# Swapping side chains on a minibinder for a MOSC domain-containing protein

The surface that this minibinder covered on its target, a MOSC domain-containing protein, was part helix and part loop. It mixed charged and polar side chains with nonpolar ones such as leucine, methionine and proline. The binder, 72 residues long, laid two helices across it.

Target sequence: MEQPTTAELEAGLDDVRSSPTDNGTLDLIVRRPEVDEREVLEIGELSVEEGLVGDNWVRKPSSRTDDGGPHPGMQLNIINSRVLALICPDPDRRALAGDQLAIDMDLTEANLPAWTRLAIGSAVIEVTDQPHTGCRKFSQRFGGDSLRFINSDVGGELKLRGINARVVQPGTITTGDAVRKL

Starting binder sequence: MKKSEWKRFKKLQDEFLTFYEEEAAELGPDNEEYQELAKKDFDEFNELMFDLRLGKDIEEKLDKIEELVERR

Backbone model:
């Protein structure tokens, strides 16, 4: 699998910057039943307690919580659809990014500051203040140039690795659903 | 982070990643010793980067990333 170069990644930035600011699209739902398992779903259930139902988030310990349990501010990992396509041109590998949701929407702080609520299907999610960062597995799967790119100042500004959210109203989400600001 | 802090982080990240890219090429990515060391160092790097993105103690975290890089 060819990994994108820095030049290819930079050439895609204008398209990423053109992402919709509202009325985006839910392009991919990925459930992670176990650490290295990925299931692409057409229809997912979001619950306040579990996040994406069947996902392993509910079982992930965190050193950043008082009880060592899963971090509520990192319940849903969300990546911009255009960024995901840029770092991973092969659509069959996109689930390896590990984000539960790919959304065609401007994820920048200016557009989606922390605590913004988004309606998707019958569910409501809330953007959190917890950063989404890439590291070893990301670089192994998508290359060191991709990791350098998402961790750059531009990558931070554009939220290229993604954002975190939590479920605040349970419901059903379907690939193709509109994503709207509340 | 300020632009100067991003510039420092970018340099340190590049040195860190370059070291592990060279180790993987020399030892093979499946080498057990490489995998164990890489996991430990990347876990530490990721924790420091997370704190930088939160804006928590930026200079201290950059200093610690530099120490991590210099140990290699």
């Amino acid at each position: 699998m060819e990994q994108p170069t820095t030049a290819e990644l930079e050439a895609g930035l204008d398209d990423v910057r053109s992402s919709p600011t509202d009325n985006g699209t839910l392009d991919l739902i990925v459930r992670r039943p176990e650490v290295d398992e990925r299931e692409v779903l057409e229809i997912g259930e979001l619950s306040v307690e579990e996040g994406l139902v069947g996902d392993n988030w509910v079982r992930k310990p965190s050193s950043r919580t008082d009880d060592g349990g899963p971090h509520p501010g990192m319940q849903l990992n969300i990546i911009n659809s255009r960024v995901l396509a840029l770092i991973c041109p092969d659509p069959d590998r996109r689930a390896l990014a590990g984000d539960q949701l790919a959304i065609d929407m401007d994820l920048t702080e200016a557009n989606l500051p922390a605590w913004t609520r988004l309606a998707i299907g019958s569910a409501v999610i809330e953007v959190t203040d917890q950063p989404h960062t890439g590291c070893r597995k990301f670089s192994q799967r998508f290359g060191g140039d991709s990791l350098r790119f998402i961790n750059s100042d531009v990558g931070g500004e554009l939220k290229l690795r993604g954002i975190n959210a939590r479920v605040v109203q349970p419901g059903t989400i379907t690939t193709g659903d509109a994503v709207r600001k509340l | 982070m300020k632009k100067s802090e991003w510039k420092r982080f970018k340099k340190l990240q590049d040195e860190f990643l370059t070291f592990y890219e060279e180790e993987a090429a020399e030892l093979g990515p499946d080498n057990e010793e490489y995998q164990e060391l890489a996991k430990k160092d990347f876990d530490e790097f990721n924790e420091l980067m997370f704190d930088l993105r939160l804006g928590k103690d930026i200079e201290e975290k950059l200093d610690k990333i530099e120490e991590l890089v210099e140990r290699r």

The binder's first helix ran along the target from Leu147 to Gly156, while its second faced target Arg64, Met74 and the stretch from Pro131 to Arg136. Each trial made one or two swaps in the reference, meaning the best design up to that point. All structures and binding effects described here were predicted by computation, and none was measured.

## Trial 1: Serine in place of Glu47

With serine in place of Glu47 on the binder's second helix, predicted affinity stayed about level. The glutamate had formed a salt bridge and a backbone hydrogen bond with target Arg64, and serine kept only the hydrogen bond. The salt bridge apparently added little, perhaps because binder Asp51 also paired with that arginine. The starting design remained the reference.

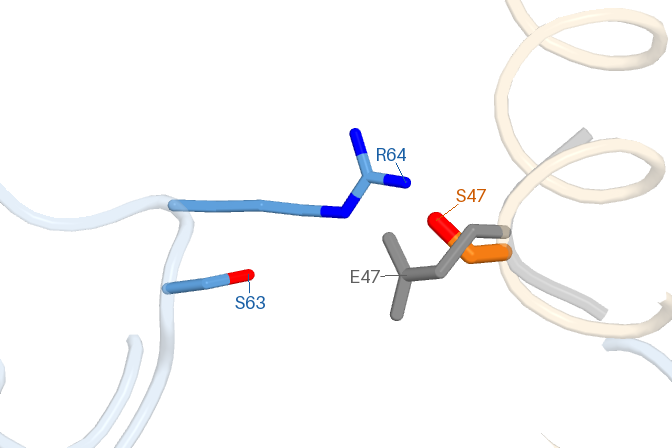
Serine (orange) in place of binder Glu47 (gray), with target Ser63 and Arg64 in blue. The close-ups each come from a single predicted structure, whose polar contacts are dashed; the text counts only contacts that most of the models share.

## Trial 2: Leucine in place of Phe9, isoleucine in place of Phe50

The predicted interaction with the target suffered badly when the binder carried leucine in place of Phe9 and isoleucine in place of Phe50. Phe9, on the first helix, had rested against target Asn151, and Phe50, on the second, against target Arg64, Met74 and Pro131. The variant could not be placed reliably on the target. Smaller, branched side chains may have been poor substitutes for broad rings, but neither swap could be blamed alone. Both were dropped.

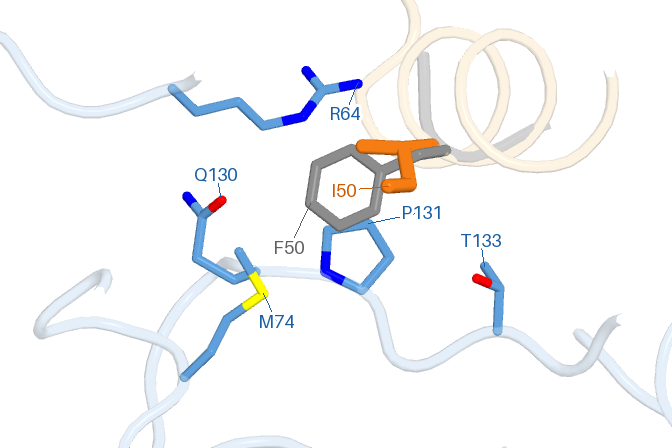
Isoleucine in place of binder Phe50, overlaid on the earlier design's pose, with target Arg64, Met74 and Pro131.

## Trial 3: Alanine in place of Asn46

Putting alanine in place of Asn46 loosened the binder's modelled hold. From the second helix, the asparagine had hydrogen-bonded to target Thr133 and touched Cys135. The variant's binding position was uncertain, but alanine's methyl group has less reach and cannot form hydrogen bonds, which may have left this target loop without a suitable partner. The reference kept its asparagine.

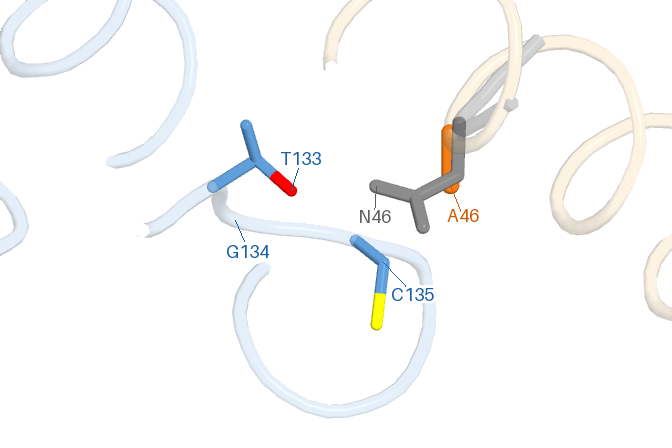
Alanine in place of binder Asn46, with target Thr133, Gly134 and Cys135.

## Trial 4: Arginine in place of Phe45

Predicted affinity fell steeply with arginine in place of binder Phe45. This second-helix phenylalanine had made no consistent contact with the target, and the variant gave no trustworthy arrangement, so contacts did not explain the loss. The ring may have supported the binder's own fold, or the added positive charge may have been unwelcome near an arginine-rich surface. The swap was set aside.

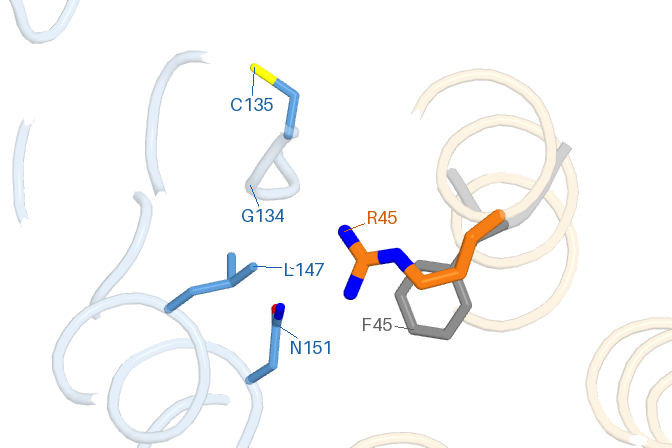
Arginine in place of binder Phe45, with target Gly134, Cys135, Leu147 and Asn151.

## Trial 5: Asparagine in place of Gln13

The computed interaction suffered with asparagine in place of Gln13 on the binder's first helix. Glutamine had lain against target Asn151 and hydrogen-bonded to it. Asparagine offers the same amide on a chain one carbon shorter, so it may have fallen short, although the model was too uncertain to show this. Gln13 stayed.

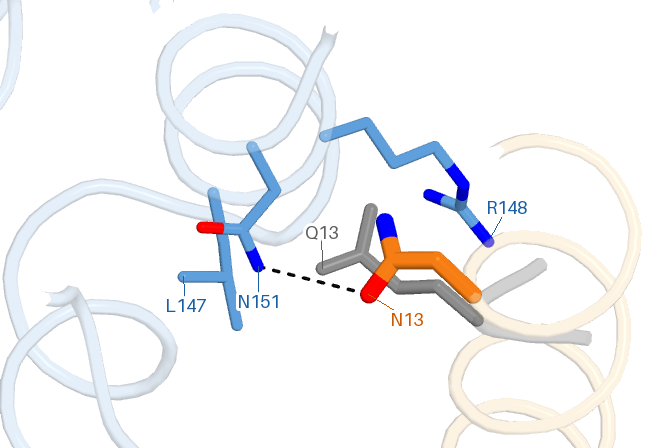
Asparagine in place of binder Gln13, with target Leu147, Arg148 and Asn151.

## Trial 6: Aspartate in place of Asn46

Putting aspartate in place of Asn46 made the binder's predicted hold much tighter. Aspartate still sat against target Cys135 but lost the hydrogen bond to Thr133, so the contact changes alone did not account for the gain.

Charge was a plausible reason. Aspartate is nearly the same shape as asparagine but negative, and target Arg136 lay close by. That reading also fitted alanine, which offered neither polarity nor charge and fared worse than both. The Asp46 variant became the reference.

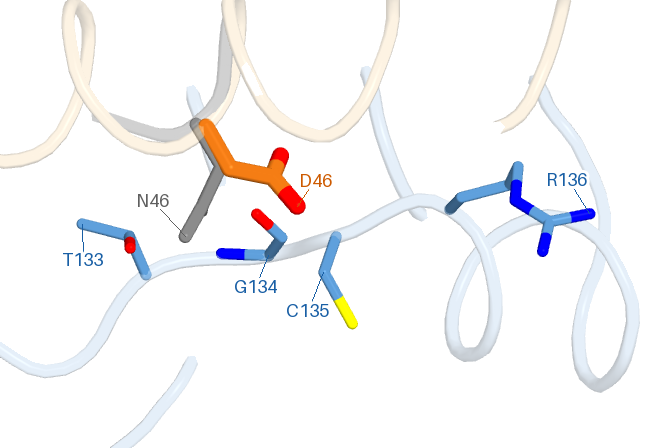
Aspartate in place of binder Asn46, with target Thr133, Gly134, Cys135 and Arg136.

## Trial 7: Methionine in place of Phe42, phenylalanine in place of Asp51

With methionine in place of Phe42 and phenylalanine in place of Asp51, both on the binder's second helix, computed affinity went sharply down. Phe42 had leaned on target Arg136, and Asp51 had formed a salt bridge with target Arg64. No dependable bound structure emerged for the variant. One arginine had lost an aromatic neighbor and the other an opposite charge, and either could have mattered. Neither swap was kept.

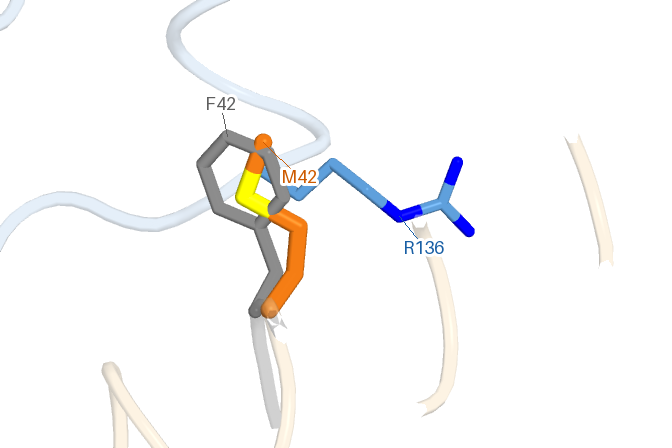
Methionine in place of binder Phe42, overlaid on the earlier design's pose, with target Arg136.

## Trial 8: Glutamate in place of Lys10

The modelled interaction benefited from glutamate in place of Lys10 on the binder's first helix. Lysine had found no lasting partner on the target, whereas glutamate settled against Ser152 and hydrogen-bonded to the backbone of Asp153. Elsewhere, binder Lys3 gained a salt bridge with target Asp153, and binder Gln13 a hydrogen bond to the backbone of target Asn151.

A carboxylate can accept a hydrogen bond from a backbone NH, which lysine's charged amine cannot, and this may have helped seat the helix. Glu10 joined Asp46 in the reference.

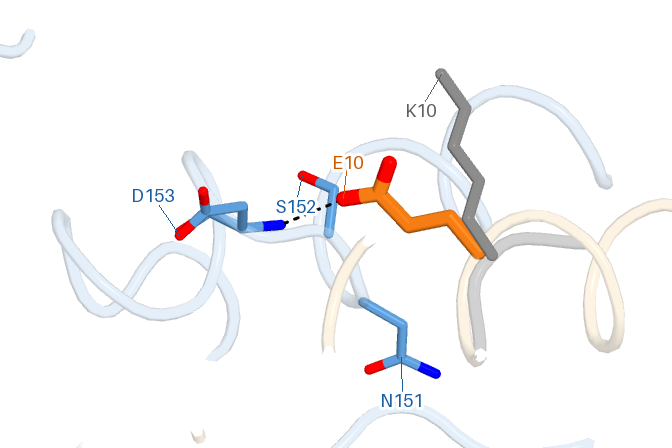
Glutamate in place of binder Lys10, with target Asn151, Ser152 and Asp153.

## Trial 9: Tyrosine in place of Phe9

Tyrosine in place of Phe9 left the binder's expected hold neither clearly tighter nor looser. Either ring lay against target Asn151, suggesting that the added hydroxyl was tolerated but had little to do. Binder Gln13 picked up a contact with target Arg148, while binder Lys39 lost its contact with target Arg136. The reference was unchanged.

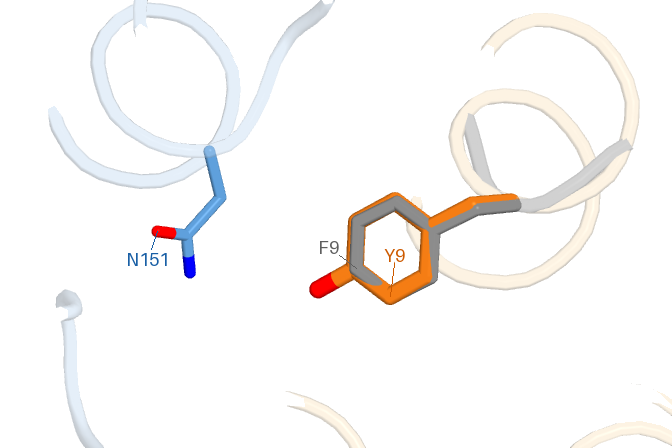
Tyrosine in place of binder Phe9, with target Asn151.

## Trial 10: Alanine in place of Phe42

Predicted affinity dropped a long way with alanine in place of binder Phe42. Alanine still touched target Arg136, and binder Met49 gained a contact with target Gly134, though binder Gln13 lost its hydrogen bond to the backbone of target Asn151.

Merely touching the arginine seemed insufficient. An aromatic ring offers a wide face and can attract a positive charge, which a methyl group cannot match. The earlier variant containing Met42 had also lacked this ring. Phe42 was retained.

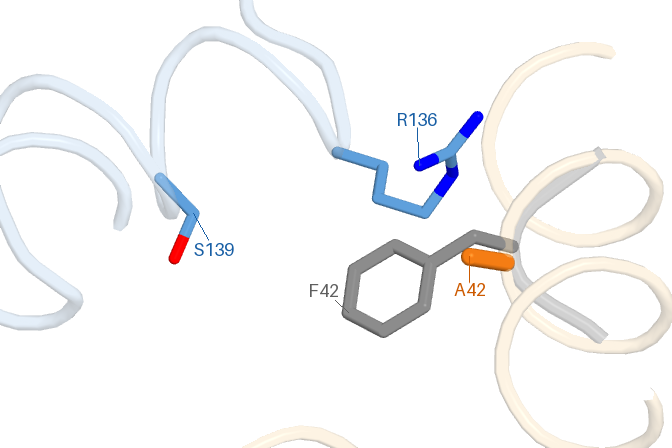
Alanine in place of binder Phe42, with target Arg136 and Ser139.

## Trial 11: Alanine in place of Leu54

The predicted interaction was essentially unaffected by alanine in place of Leu54 on the binder's second helix. Both side chains reached target Pro131. Binder Lys3 added packing against target Asp153, and binder Lys39 lost touch with target Arg136. Leucine's extra bulk seemed dispensable, possibly because binder Phe50 and Arg53 also covered the proline. With no clear gain, the reference kept Leu54.

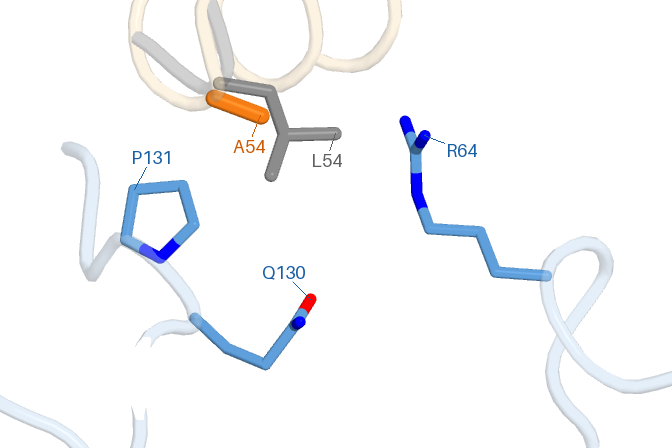
Alanine in place of binder Leu54, with target Arg64, Gln130 and Pro131.

## Trial 12: Glutamine in place of Lys39, threonine in place of Met49

Glutamine in place of Lys39, together with threonine in place of Met49, tightened the binder's computed hold. Both sat on the second helix. Where lysine had only rested against target Arg136, glutamine hydrogen-bonded to it. Threonine kept methionine's contact with target Thr133 but not with Asn151, and binder Gln13 lost its hydrogen bond to that asparagine's backbone.

Replacing a positive charge beside an arginine with a neutral hydrogen-bond acceptor made chemical sense, but neither swap was tested alone, so the credit belonged to the pair. Both entered the reference.

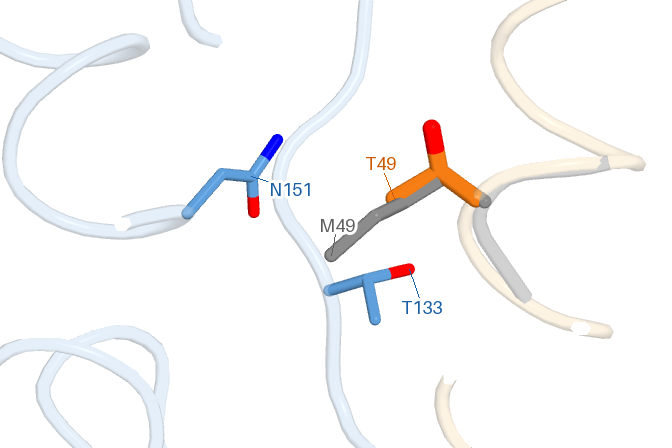
Threonine in place of binder Met49, with target Thr133 and Asn151.

## Trial 13: Tryptophan in place of Asp51

With tryptophan in place of binder Asp51, modelled affinity fell heavily. The salt bridge with target Arg64 gave way to simple packing. Binder Asp46 also lost a hydrogen bond that it made in the reference to the backbone of target Arg136, and binder Phe50 parted from target Met74. New contacts from binder Gln13 and Arg53 to target Asn151 did not compensate.

Arg64 appeared to prefer a small acid at this position to a bulky ring, consistent with the earlier variant containing Phe51. Asp51 stayed.

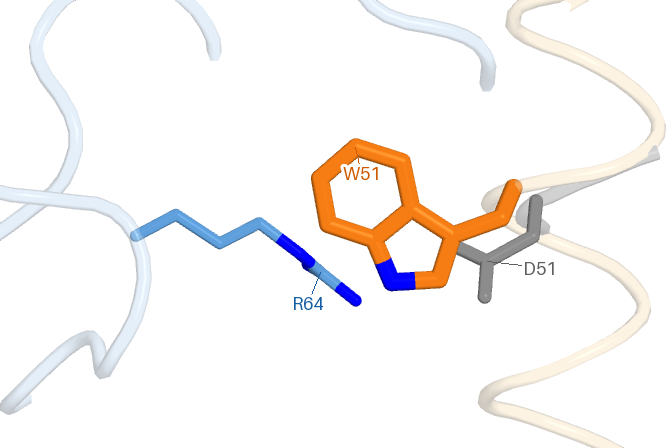
Tryptophan in place of binder Asp51, with target Arg64.

## Trial 14: Glycine in place of Ala38

The interaction was predicted to suffer with glycine in place of Ala38 on the binder's second helix. Each residue only grazed target Arg136, but binder Gln35 lost its hydrogen bond to that arginine. Glycine favors helices much less than alanine does, so added flexibility may have unsettled the neighboring turn. The swap was not carried forward.

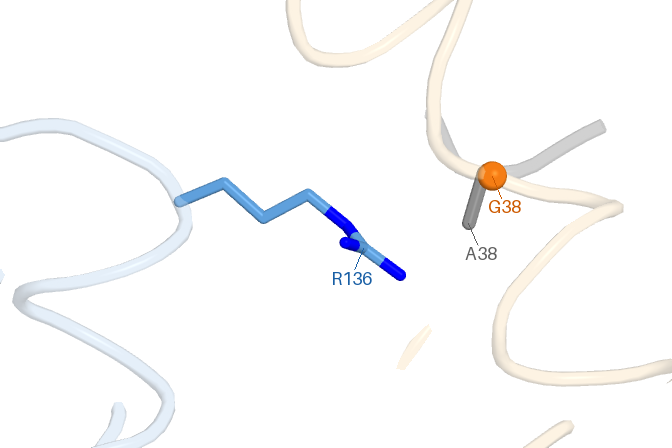
Glycine in place of binder Ala38, with target Arg136.

## Trial 15: Serine in place of Glu10, isoleucine in place of Leu17

Serine in place of Glu10 and isoleucine in place of Leu17, both on the first helix, left the binder's predicted hold looser. Serine just brushed target Ser152 and Asp153, without glutamate's hydrogen bond to the backbone. Isoleucine preserved leucine's contacts with target Leu147 and Arg148. The missing bond was the more visible change, but isoleucine's branching near the backbone could also have cost something. The reference took neither swap.

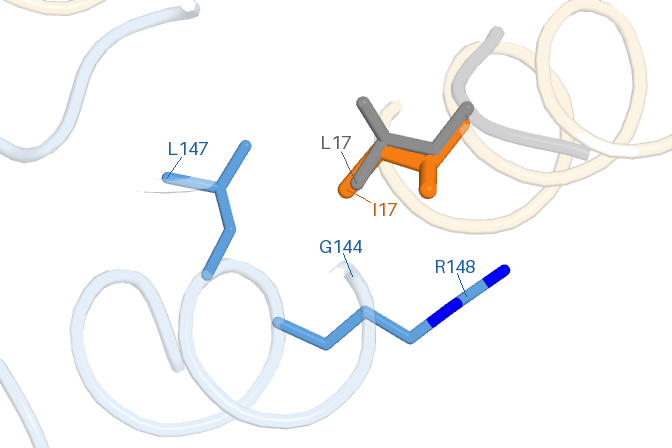
Isoleucine in place of binder Leu17, with target Gly144, Leu147 and Arg148.

## The design with Glu10, Gln39, Asp46 and Thr49

The best design overall was the reference from trial 12: MKKSEWKRFEKLQDEFLTFYEEEAAELGPDNEEYQELAQKDFDEFDELTFDLRLGKDIEEKLDKIEELVERR

It carried glutamate in place of Lys10, glutamine in place of Lys39, aspartate in place of Asn46 and threonine in place of Met49. Its predicted binding ranked far above that of the start, and its interface was modelled with confidence.

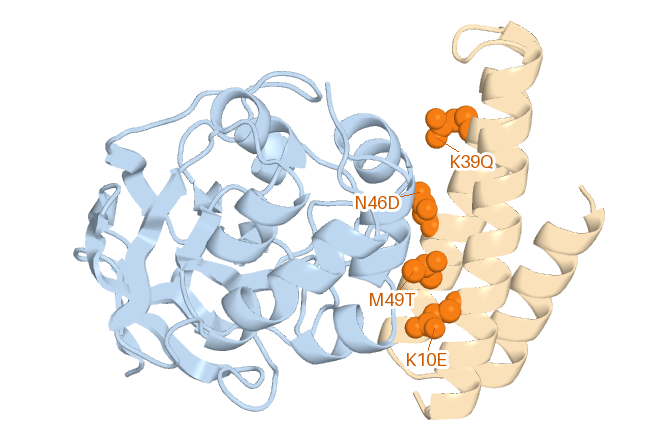
The whole final complex, with the target in pale blue, the binder in pale orange and the side chains that differ from the start as orange spheres.

## What this target wants from a binder

On the binder's second helix, the predictions favored side chains suited to the target's arginines: aspartate at 46 beside Cys135 and Arg136, an aromatic ring at 42 against Arg136, and aspartate at 51 paired with Arg64. Binder Gln39 and Thr49 were favored as a pair.

On the first helix, they favored glutamate at 10, reaching the backbone of target Asp153, and glutamine at 13, long enough to meet target Asn151. The binder's rings at 9 and 50 were best not removed together, though tyrosine served about as well at 9. Binder Trp6 and Arg53 also lined the modelled interface, as did Asp14, Thr18 and Glu21 around target Arg148, but none of these was varied.

Binder positions 47 and 54 tolerated smaller side chains. Elsewhere, the predictions argued against alanine at 42 or 46, a bulky ring at 51, arginine at 45 and glycine at 38, even though the last two positions had little direct contact with the target.